Reshaping a minibinder against ribosomal silencing factor RsfS

A tryptophan sits on a strand at the binding site of RsfS, a ribosomal silencing factor from the PVC group of bacteria. Around it lie histidines and acidic residues on neighbouring strands, a tyrosine and leucines on helices, and a loop rich in serine and isoleucine.

The target sequence was: MEKTELLNIISQIIYDKKGFNILALDLRGISSICDYIIIAEGNVERHIKAIGNEIIEQLKKLNQKPLHVEGLQDSDWVVIDYLDIMVHLFKPHLRETYALEQLWNAGKIIDLKIKVES

The starting binder, 70 residues long, was: MKYSKEELYKIIEEFADLLEEKGIDDIEEAKRLNEIIKEKYGLSEVDAVFVFFIGFFYDRDFLRRVLERR

The predicted pose of the binder on its target:
Amino acid sequence: MEKTELLNIISQIIYDKKGFNILALDLRGISSICDYIIIAEGNVERHIKAIGNEIIEQLKKLNQKPLHVEGLQDSDWVVIDYLDIMVHLFKPHLRETYALEQLWNAGKIIDLKIKVES
Amino acid sequence: MKYSKEELYKIIEEFADLLEEKGIDDIEEAKRLNEIIKEKYGLSEVDAVFVFFIGFFYDRDFLRRVLERR
């Protein structure tokens, strides 16, 4: 499966589960940790957990298994590491705490094709 | 890119080890240590963010497994 296709699938899941402020960045040539990162927010820990579980469950049906999952049980920050793609889910305001804006300044924003039909 | 993924994970382990050795569990103190690591290795801003995230938040058993797969 094309990685950009997988990015759109993950982002659509986040949107459908009412996640917000969804951002995807291309980090190729910038960092060797991953090729792409998706950053999004949920309202509260349970919301973030629900989003994370849905991503994991739907991607499992696509034969995509995470390398590592951190924070899913009881954190206001969840990481789902698919090796080349990292997904970060936060409660609002946490990106300031962790200086995440450096990623935004360095990474190239990917145009996500999220379907928002009413 | 200055560092490979494996090299960055070794730097991450060093950062996490120092956090444990110094008893640092405060995010602002961890950020200050991360700046020292960033300068020591000449990390880019993006790599420094990843060193902080993974070193401060990731479970130590995961870091051990990643490095042992080598």
């Amino acid at each position: 499966m094309e990685k950009t296709e997988l990015l759109n699938i993950i982002s659509q899941i986040i949107y459908d589960k009412k996640g917000f402020n969804i951002l995807a960045l291309d980090l190729r040539g910038i960092s060797s940790i991953c090729d792409y990162i998706i950053i999004a927010e949920g309202n509260v820990e349970r919301h973030i957990k629900a989003i994370g579980n849905e991503i994991i469950e739907q991607l499992k049906k696509l034969n995509q298994k995470p390398l590592h999952v951190e924070g899913l049980q009881d954190s206001d920050w969840v990481v789902i590491d698919y090796l080349d793609i990292m997904v970060h889910l936060f409660k609002p305001h946490l990106r300031e705490t962790y200086a995440l804006e450096q990623l935004w300044n360095a990474g190239k924003i990917i145009d996500l094709k999220i379907k928002v039909e009413s | 890119m200055k560092y490979s993924k494996e090299e960055l994970y070794k730097i991450i382990e060093e950062f996490a080890d120092l956090l444990e050795e110094k008893g640092i569990d405060d995010i602002e103190e961890a950020k200050r240590l991360n700046e020292i690591i960033k300068e020591k290795y000449g990390l880019s801003e993006v790599d420094a963010v990843f060193v902080f995230f993974i070193g401060f938040f990731y479970d130590r058993d995961f870091l051990r497994r990643v490095l042992e797969r080598r």

Nothing was measured experimentally; all structures and outcomes were computed predictions.

The binder's third helix lay across the site, while its N-terminus and first helix met the target loop from Gly29 to Cys34. Each round altered the baseline, meaning the best design so far, and only improvements were carried forward. Every substitution was in the binder.

Round 1 changed Leu8 to Ile in the first helix, and the predicted hold on the target was looser than the baseline's. Leu8 had rested against target Ile33, whereas the variant could not be placed reliably. Isoleucine branches nearer the backbone, which may have suited this helical position less well.

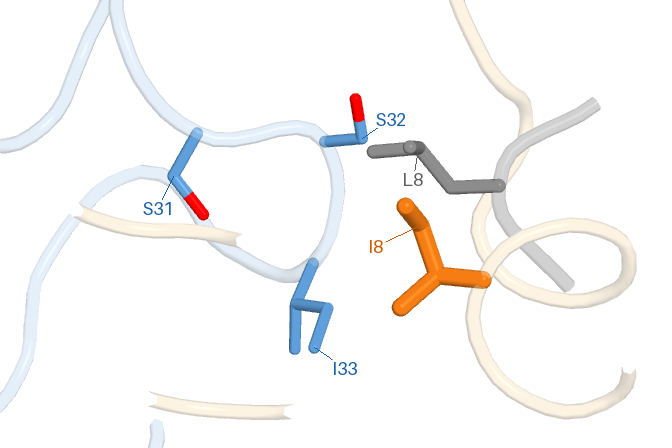
Leu8 to Ile beside target Ser31, Ser32 and Ile33, with the old side chain gray, the new one orange and target residues blue. Throughout, dashed lines are the polar contacts of just the one model drawn; the text counts only contacts that most of the models share.

Round 2 changed Phe56 to Trp in the third helix, giving a predicted loss of affinity. Neither ring touched the target consistently. Elsewhere, binder Ser4 lost its backbone hydrogen bond to target Ser32, binder Phe50 traded target Ser31 and Cys34 for Leu103, and binder Lys5 gained a bond to the backbone of target Leu83. The effect therefore seemed indirect.

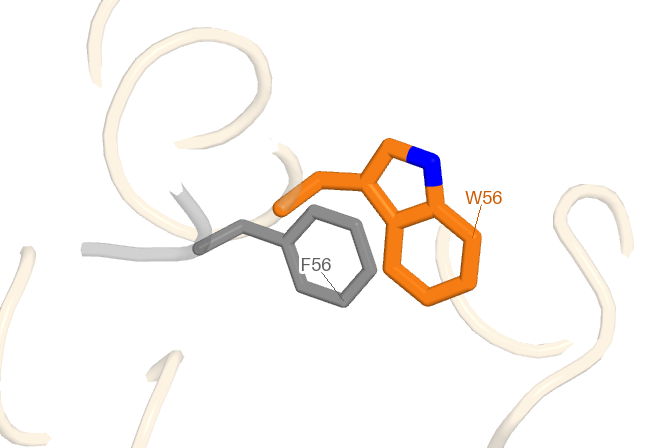
Phe56 to Trp, with no target residue near enough to draw.

Round 3 combined Ser4 to Gln in the N-terminal loop with Arg69 to Tyr in the fourth helix, and predicted engagement faded. Ser4 had bonded through its backbone to target Ser32, and Arg69 had only grazed target Leu67. No dependable arrangement emerged to show which substitution mattered.

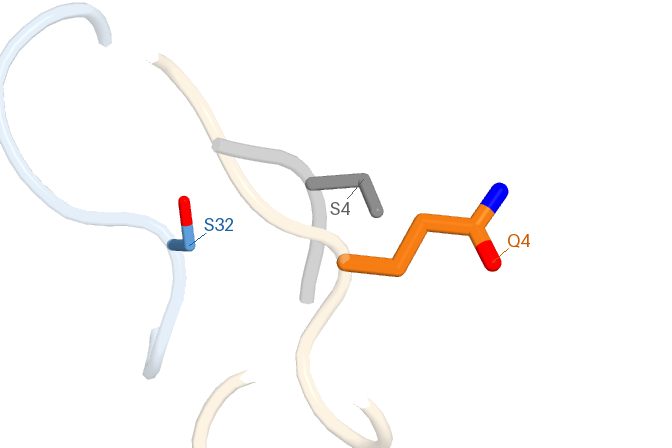
Ser4 to Gln beside target Ser32.

Round 4 paired Leu8 to Arg with Phe53 to Trp, and modelled binding moved downward. Leu8 had touched target Ile33, while Phe53, in the third helix, had nestled among target Trp77, His88 and Leu100. The variant's placement was uncertain. Either a charge beside isoleucine or the extra ring bulk could have been responsible.

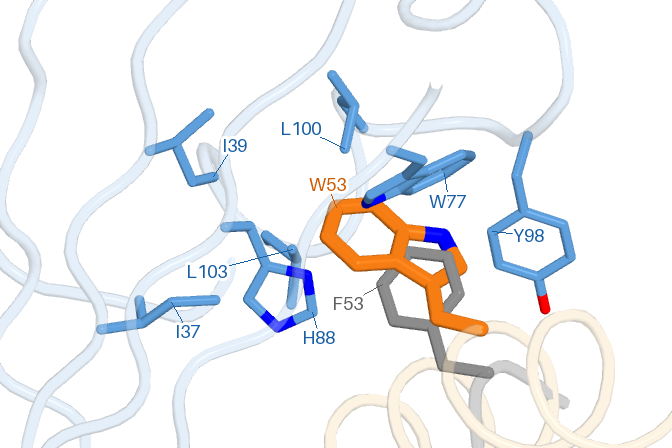
Phe53 to Trp among target residues including Trp77, His88 and Leu100.

Round 5 changed Tyr3 to Asp and Phe52 to Tyr, and the expected affinity trailed the baseline's. The backbone of Tyr3, in the N-terminal loop, had bonded to target Ser32, and Phe52, in the third helix, had leaned on target Tyr98. Both substitutions added polarity, but without a trustworthy complex the cause remained open.

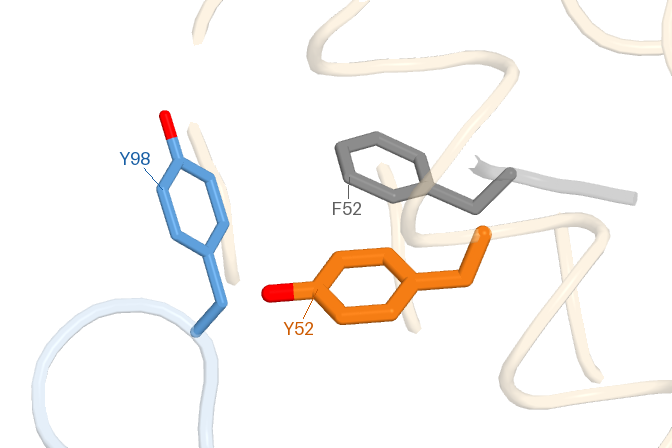
Phe52 to Tyr beside target Tyr98.

Round 6 changed Phe50 to His and Phe53 to Val in the third helix, and the computed interface was worse. Phe50 had filled a largely nonpolar pocket formed by target Leu27, Ser31, Ile33, Cys34, Ile37 and Met86. Histidine hydrogen-bonded to Ser31 but packed only against Ile33, while Val53 reached only target Trp77. Binder Met1 also lost much of its loop contact. The lost packing probably outweighed the new polar bonding.

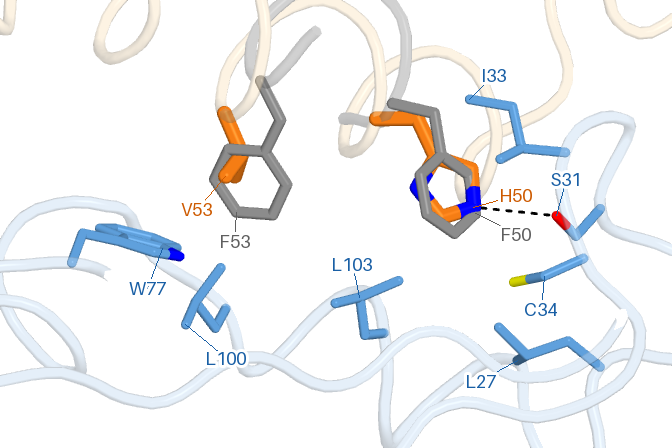
Phe50 to His and Phe53 to Val near target residues including Ser31, Ile33 and Trp77.

Round 7 changed Phe62 to Trp in the fourth helix, and the predicted hold was neither firmer nor looser. Tryptophan kept the packing against target His88, hydrogen-bonded to it and reached target Leu67. These additions brought no evident benefit, and Phe62 stayed.

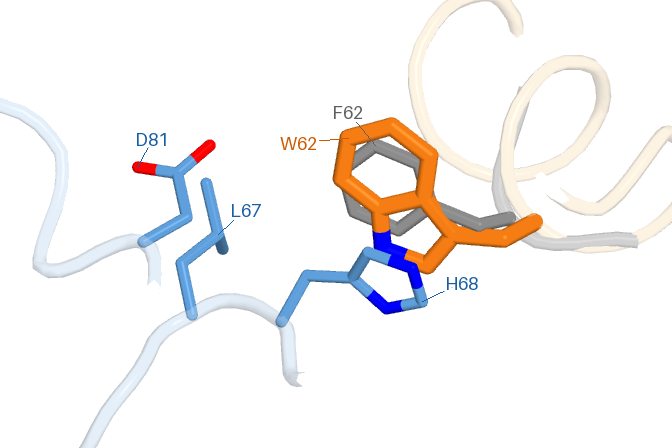
Phe62 to Trp beside target Leu67, His68 and Asp81.

Round 8 combined Lys5 to Pro with Asp59 to Asn, for a predicted loss of affinity. Lys5, in the first helix, had packed and hydrogen-bonded against target Ser32 and Ile33, and the loop backbone at Asp59 had bonded to target Glu70. The variant found no convincing position. Proline lacks an amide hydrogen and restricts the backbone, making it a plausible but unisolated cause.

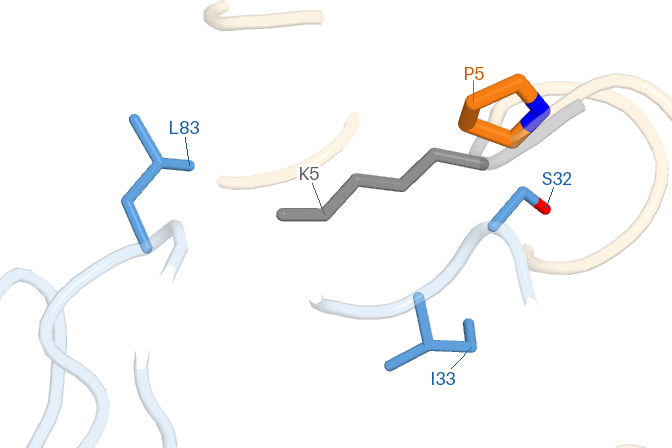
Lys5 to Pro beside target Ser32, Ile33 and Leu83.

Round 9 changed Ile27 to Arg in the second helix and Asp47 to Glu in the third, and predicted engagement faded sharply. Ile27 had lain against target Thr97 and Tyr98, and Asp47 had hydrogen-bonded to target Ser31. The new contacts could not be established. Charging a nonpolar contact, lengthening a short polar one, or both may have disrupted the fit.

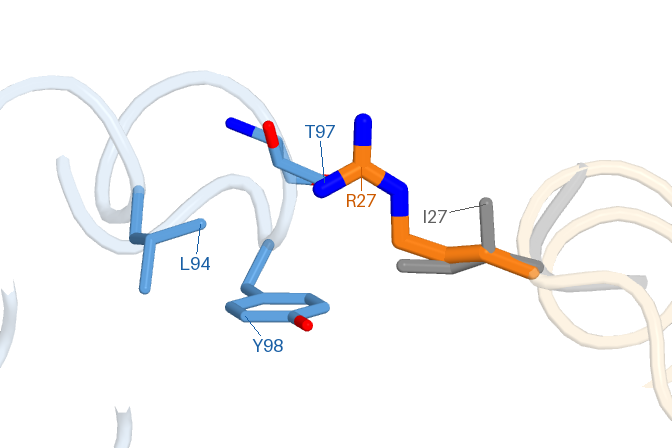
Ile27 to Arg, laid onto the earlier design's pose, near target Leu94, Thr97 and Tyr98.

Round 10 changed Val46 to Lys in the third helix, and modelled binding moved downward. Valine had sat between target Ile30 and Leu103, and the variant had no reliable placement. A long, charged side chain was probably a poor match for those hydrophobic neighbours.

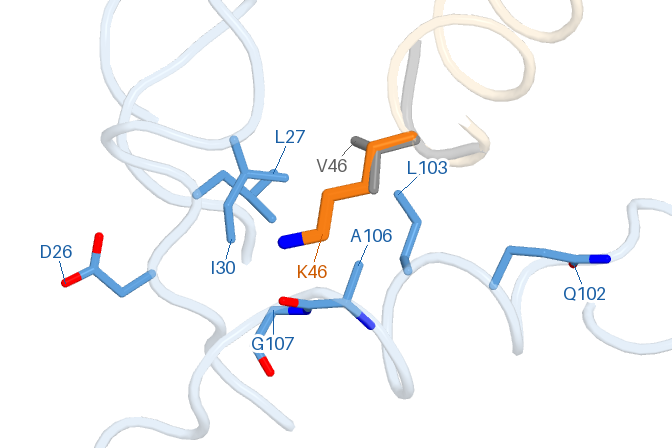
Val46 to Lys, laid onto the earlier design's pose, near target residues including Ile30, Gln102 and Leu103.

Round 11 combined Phe53 to Met, Phe57 to Lys, Phe62 to Tyr and Val66 to Ala across the third and fourth helices, and the expected affinity exceeded the baseline's. Met53 preserved the contacts with target Trp77, His88 and Leu100, Tyr62 stayed on target His68, and position 66 had no lasting contact before or after. Phe57 had touched target Trp77 and Tyr98, whereas Lys57 lay along target Glu70 and Trp77 and hydrogen-bonded to Ser75 and the Trp77 backbone. Lysine's hydrocarbon stem and polar tip may have suited this mixed surface, although its contribution was not isolated. All four substitutions entered the baseline.

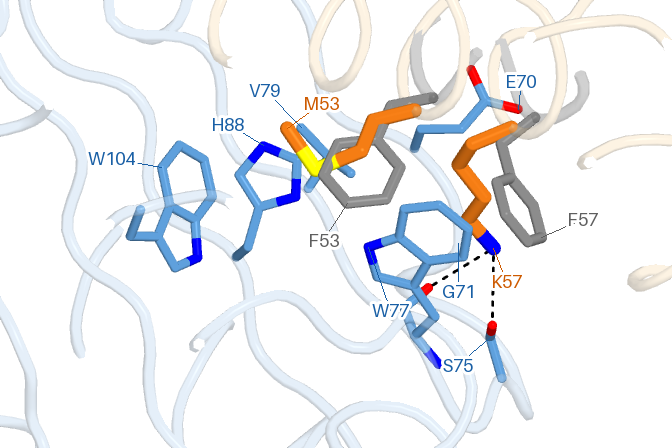
Phe53 to Met and Phe57 to Lys near target residues including Glu70, Ser75, Trp77 and His88.

Round 12 changed Asp47 to Glu, Val49 to Gln, Lys57 to Phe and Tyr62 to Phe, and the computed interface was far worse. Val49, in the third helix, had touched target Leu103, and Tyr62 target His68, but no credible complex emerged for comparison. Phe57 could not supply lysine's side-chain hydrogen bonds, and Glu47 may have disturbed the bond to target Ser31, as suspected in round 9.

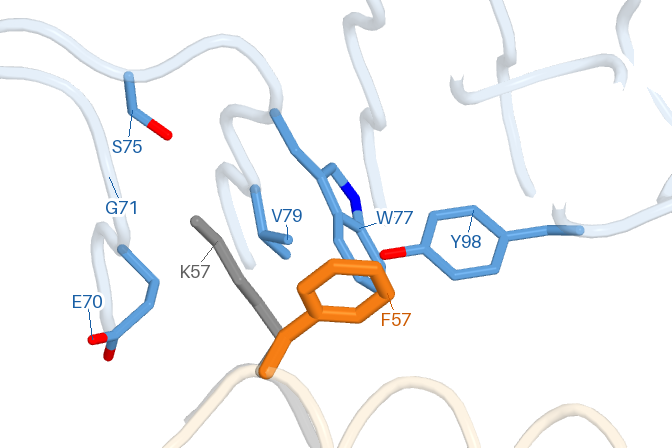
Lys57 to Phe, laid onto the earlier design's pose, near target residues including Glu70, Ser75 and Trp77.

Round 13 combined Tyr3 to His, Phe50 to Tyr, Met53 to Trp and Lys57 to Met, and the predicted hold was far looser. His3 kept the backbone bond to target Ser32. Tyr50 hydrogen-bonded to target His88 but retained only Ile33 from its pocket. Trp53 spread onto target Phe90, Tyr98 and Leu103, while Met57 touched target Trp77, Leu94 and Tyr98 without lysine's hydrogen bonds. Wider contact apparently could not replace the pocket packing and polar bonds.

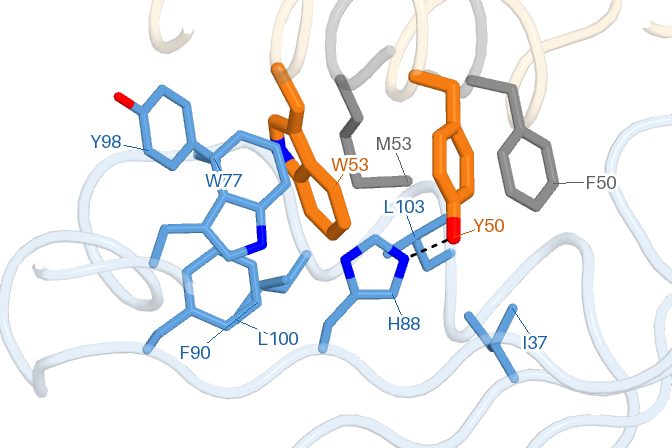
Met53 to Trp and Phe50 to Tyr among target residues including Trp77, His88, Phe90 and Tyr98.

Round 14 changed Val49 to Gln alone, for a predicted gain in affinity. Both side chains rested on target Leu103, so the contacts did not explain the improvement. Gln49 joined the baseline, and its result suggested that the loss in round 12 had depended on the accompanying substitutions.

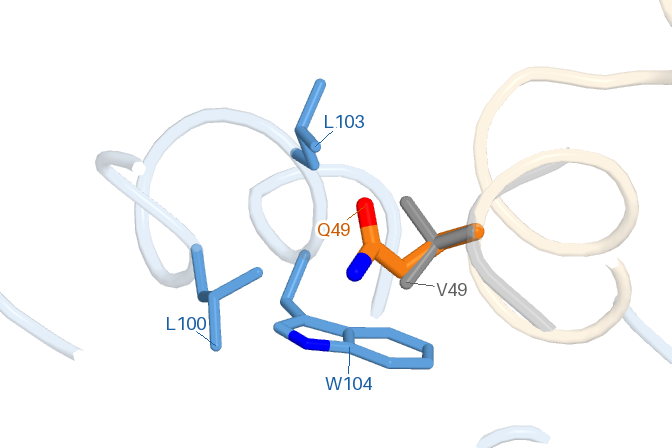
Val49 to Gln beside target Leu100, Leu103 and Trp104.

Round 15 paired Glu13 to Leu in the first helix with Phe56 to Trp, and predicted engagement intensified. Position 13 made no stable target contact in either form. Phe56 had merely brushed target Trp77, but Trp56 packed against target Tyr98 and hydrogen-bonded to it, as an indole ring can. Since Trp56 had been unfavourable in round 2, its value may have depended on Leu13 or on the intervening substitutions. Both changes were carried forward.

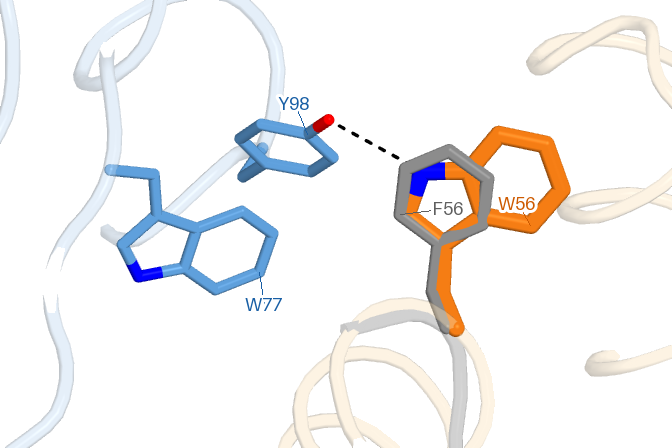
Phe56 to Trp beside target Trp77 and Tyr98.

Round 16 changed Glu45 to Ser in the third helix and Asp61 to Glu in the fourth, and the computed interface was about equal to the baseline's. Serine touched target Gln102 as glutamate had, and position 61 remained without a persistent contact. Neither substitution was kept.

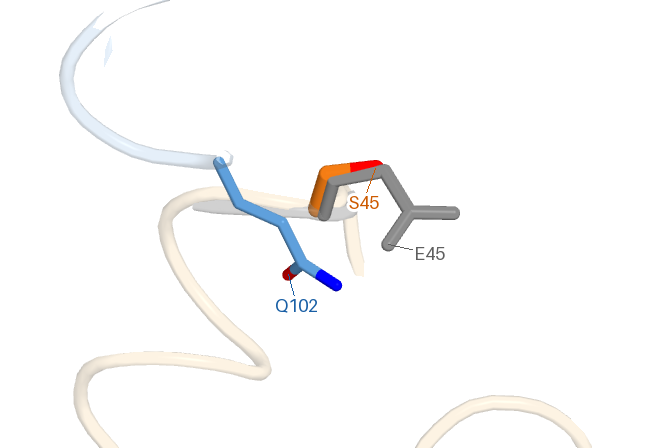
Glu45 to Ser beside target Gln102.

Round 17 changed Glu45 to Ser alone, and the predicted hold was essentially unchanged. Contact with target Gln102 again survived, suggesting that it needed neither glutamate's charge nor its length. The baseline retained Glu45.

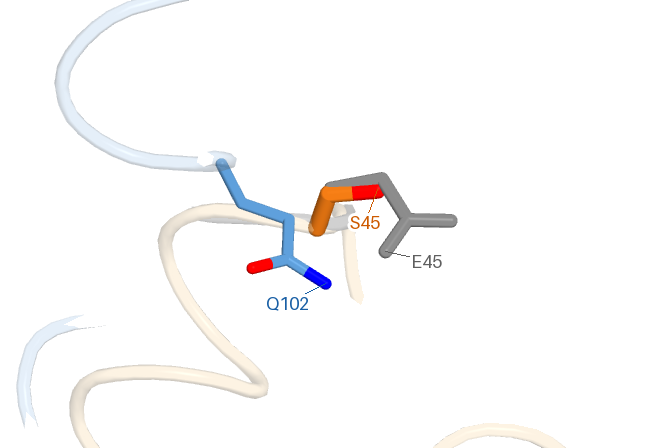
Glu45 to Ser with target Gln102 alongside.

Round 18 changed Phe50 to Val, giving a predicted loss of affinity. In this baseline the ring had reached target Leu27, Ser31, Ile33, Cys34, Ile37 and Leu103, while valine reached only Ile33. Binder Ile54 gained contact with target Met86 but evidently did not compensate. This isolated substitution suggested that the pocket required size as well as hydrophobicity.

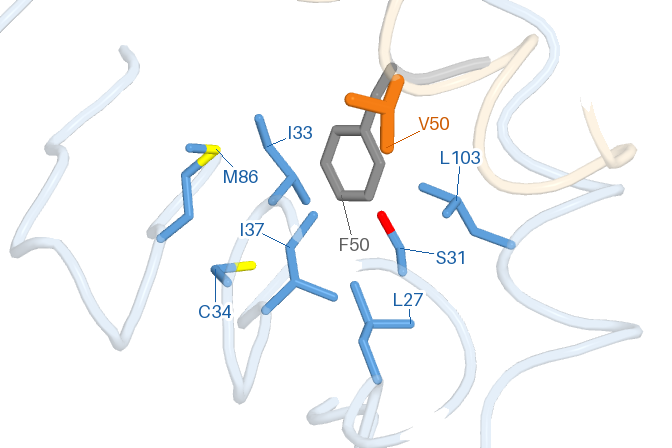
Phe50 to Val among target residues including Leu27, Ile33, Cys34 and Ile37.

Round 19 combined Met1 to Ser, Tyr3 to Leu, Lys5 to Tyr and Phe50 to Ser, and predicted engagement faded greatly. Ser1 gave up methionine's packing along target Gly29 to Ser32. Leu3 and Tyr5 kept their backbone bonds to target Ser32, but lysine's bonds to the target backbone at Ile33 and Leu83 disappeared. Ser50 touched only target Ile33. Losses at both loop and pocket probably outweighed the gains, which included a hydrogen bond from binder Tyr58 to target Asp81.

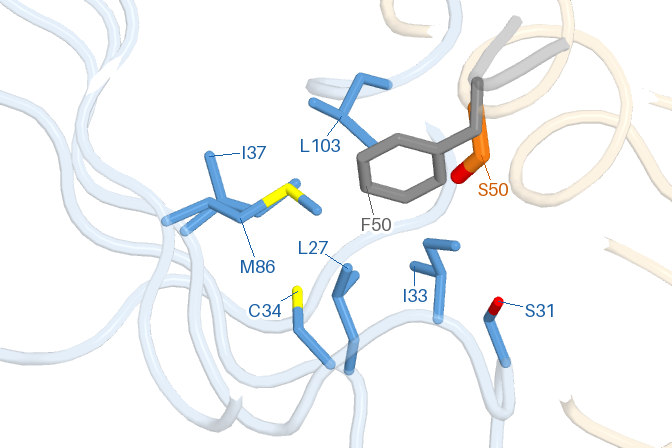
Phe50 to Ser among target residues including Leu27, Ile33, Ile37 and Met86.

The best design came from round 15 and was predicted to bind far better than the start, with a confidently modelled interface. It carried Glu13 to Leu, Val49 to Gln, Phe53 to Met, Phe56 to Trp, Phe57 to Lys, Phe62 to Tyr and Val66 to Ala.

Its sequence was: MKYSKEELYKIILEFADLLEEKGIDDIEEAKRLNEIIKEKYGLSEVDAQFVFMIGWKYDRDYLRRALERR

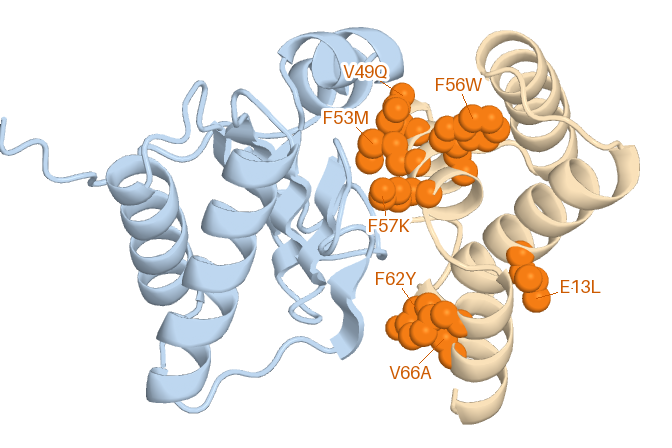
The final complex, with the target pale blue, the binder pale orange and side chains that differ from the start as orange spheres.

The predictions favoured a binder whose third helix placed phenylalanine at position 50 in the pocket by target Leu27, Ile33 and Ile37, supported by nonpolar Val46 and the short polar Asp47. Glutamine was preferred to valine at position 49, and in the final complex it bonded to the backbone of target Tyr98. Around target Trp77 and Tyr98, the favoured combination was flexible Met53, aromatic Trp56 and hydrogen-bonding Lys57, with hydrophobic Ile27 alongside. Binder Met1, Lys5 and Leu8 held the target's serine and isoleucine loop, while position 45 tolerated serine and position 62 accepted different aromatic rings.

The predictions disfavoured shrinking binder position 50, placing lysine at 46 or placing isoleucine at 8. On the weaker evidence of combined substitutions, they also argued against polar side chains at 50, tryptophan or valine at 53, glutamate at 47, arginine at 8 or 27, and replacing the lysine at 5 or 57.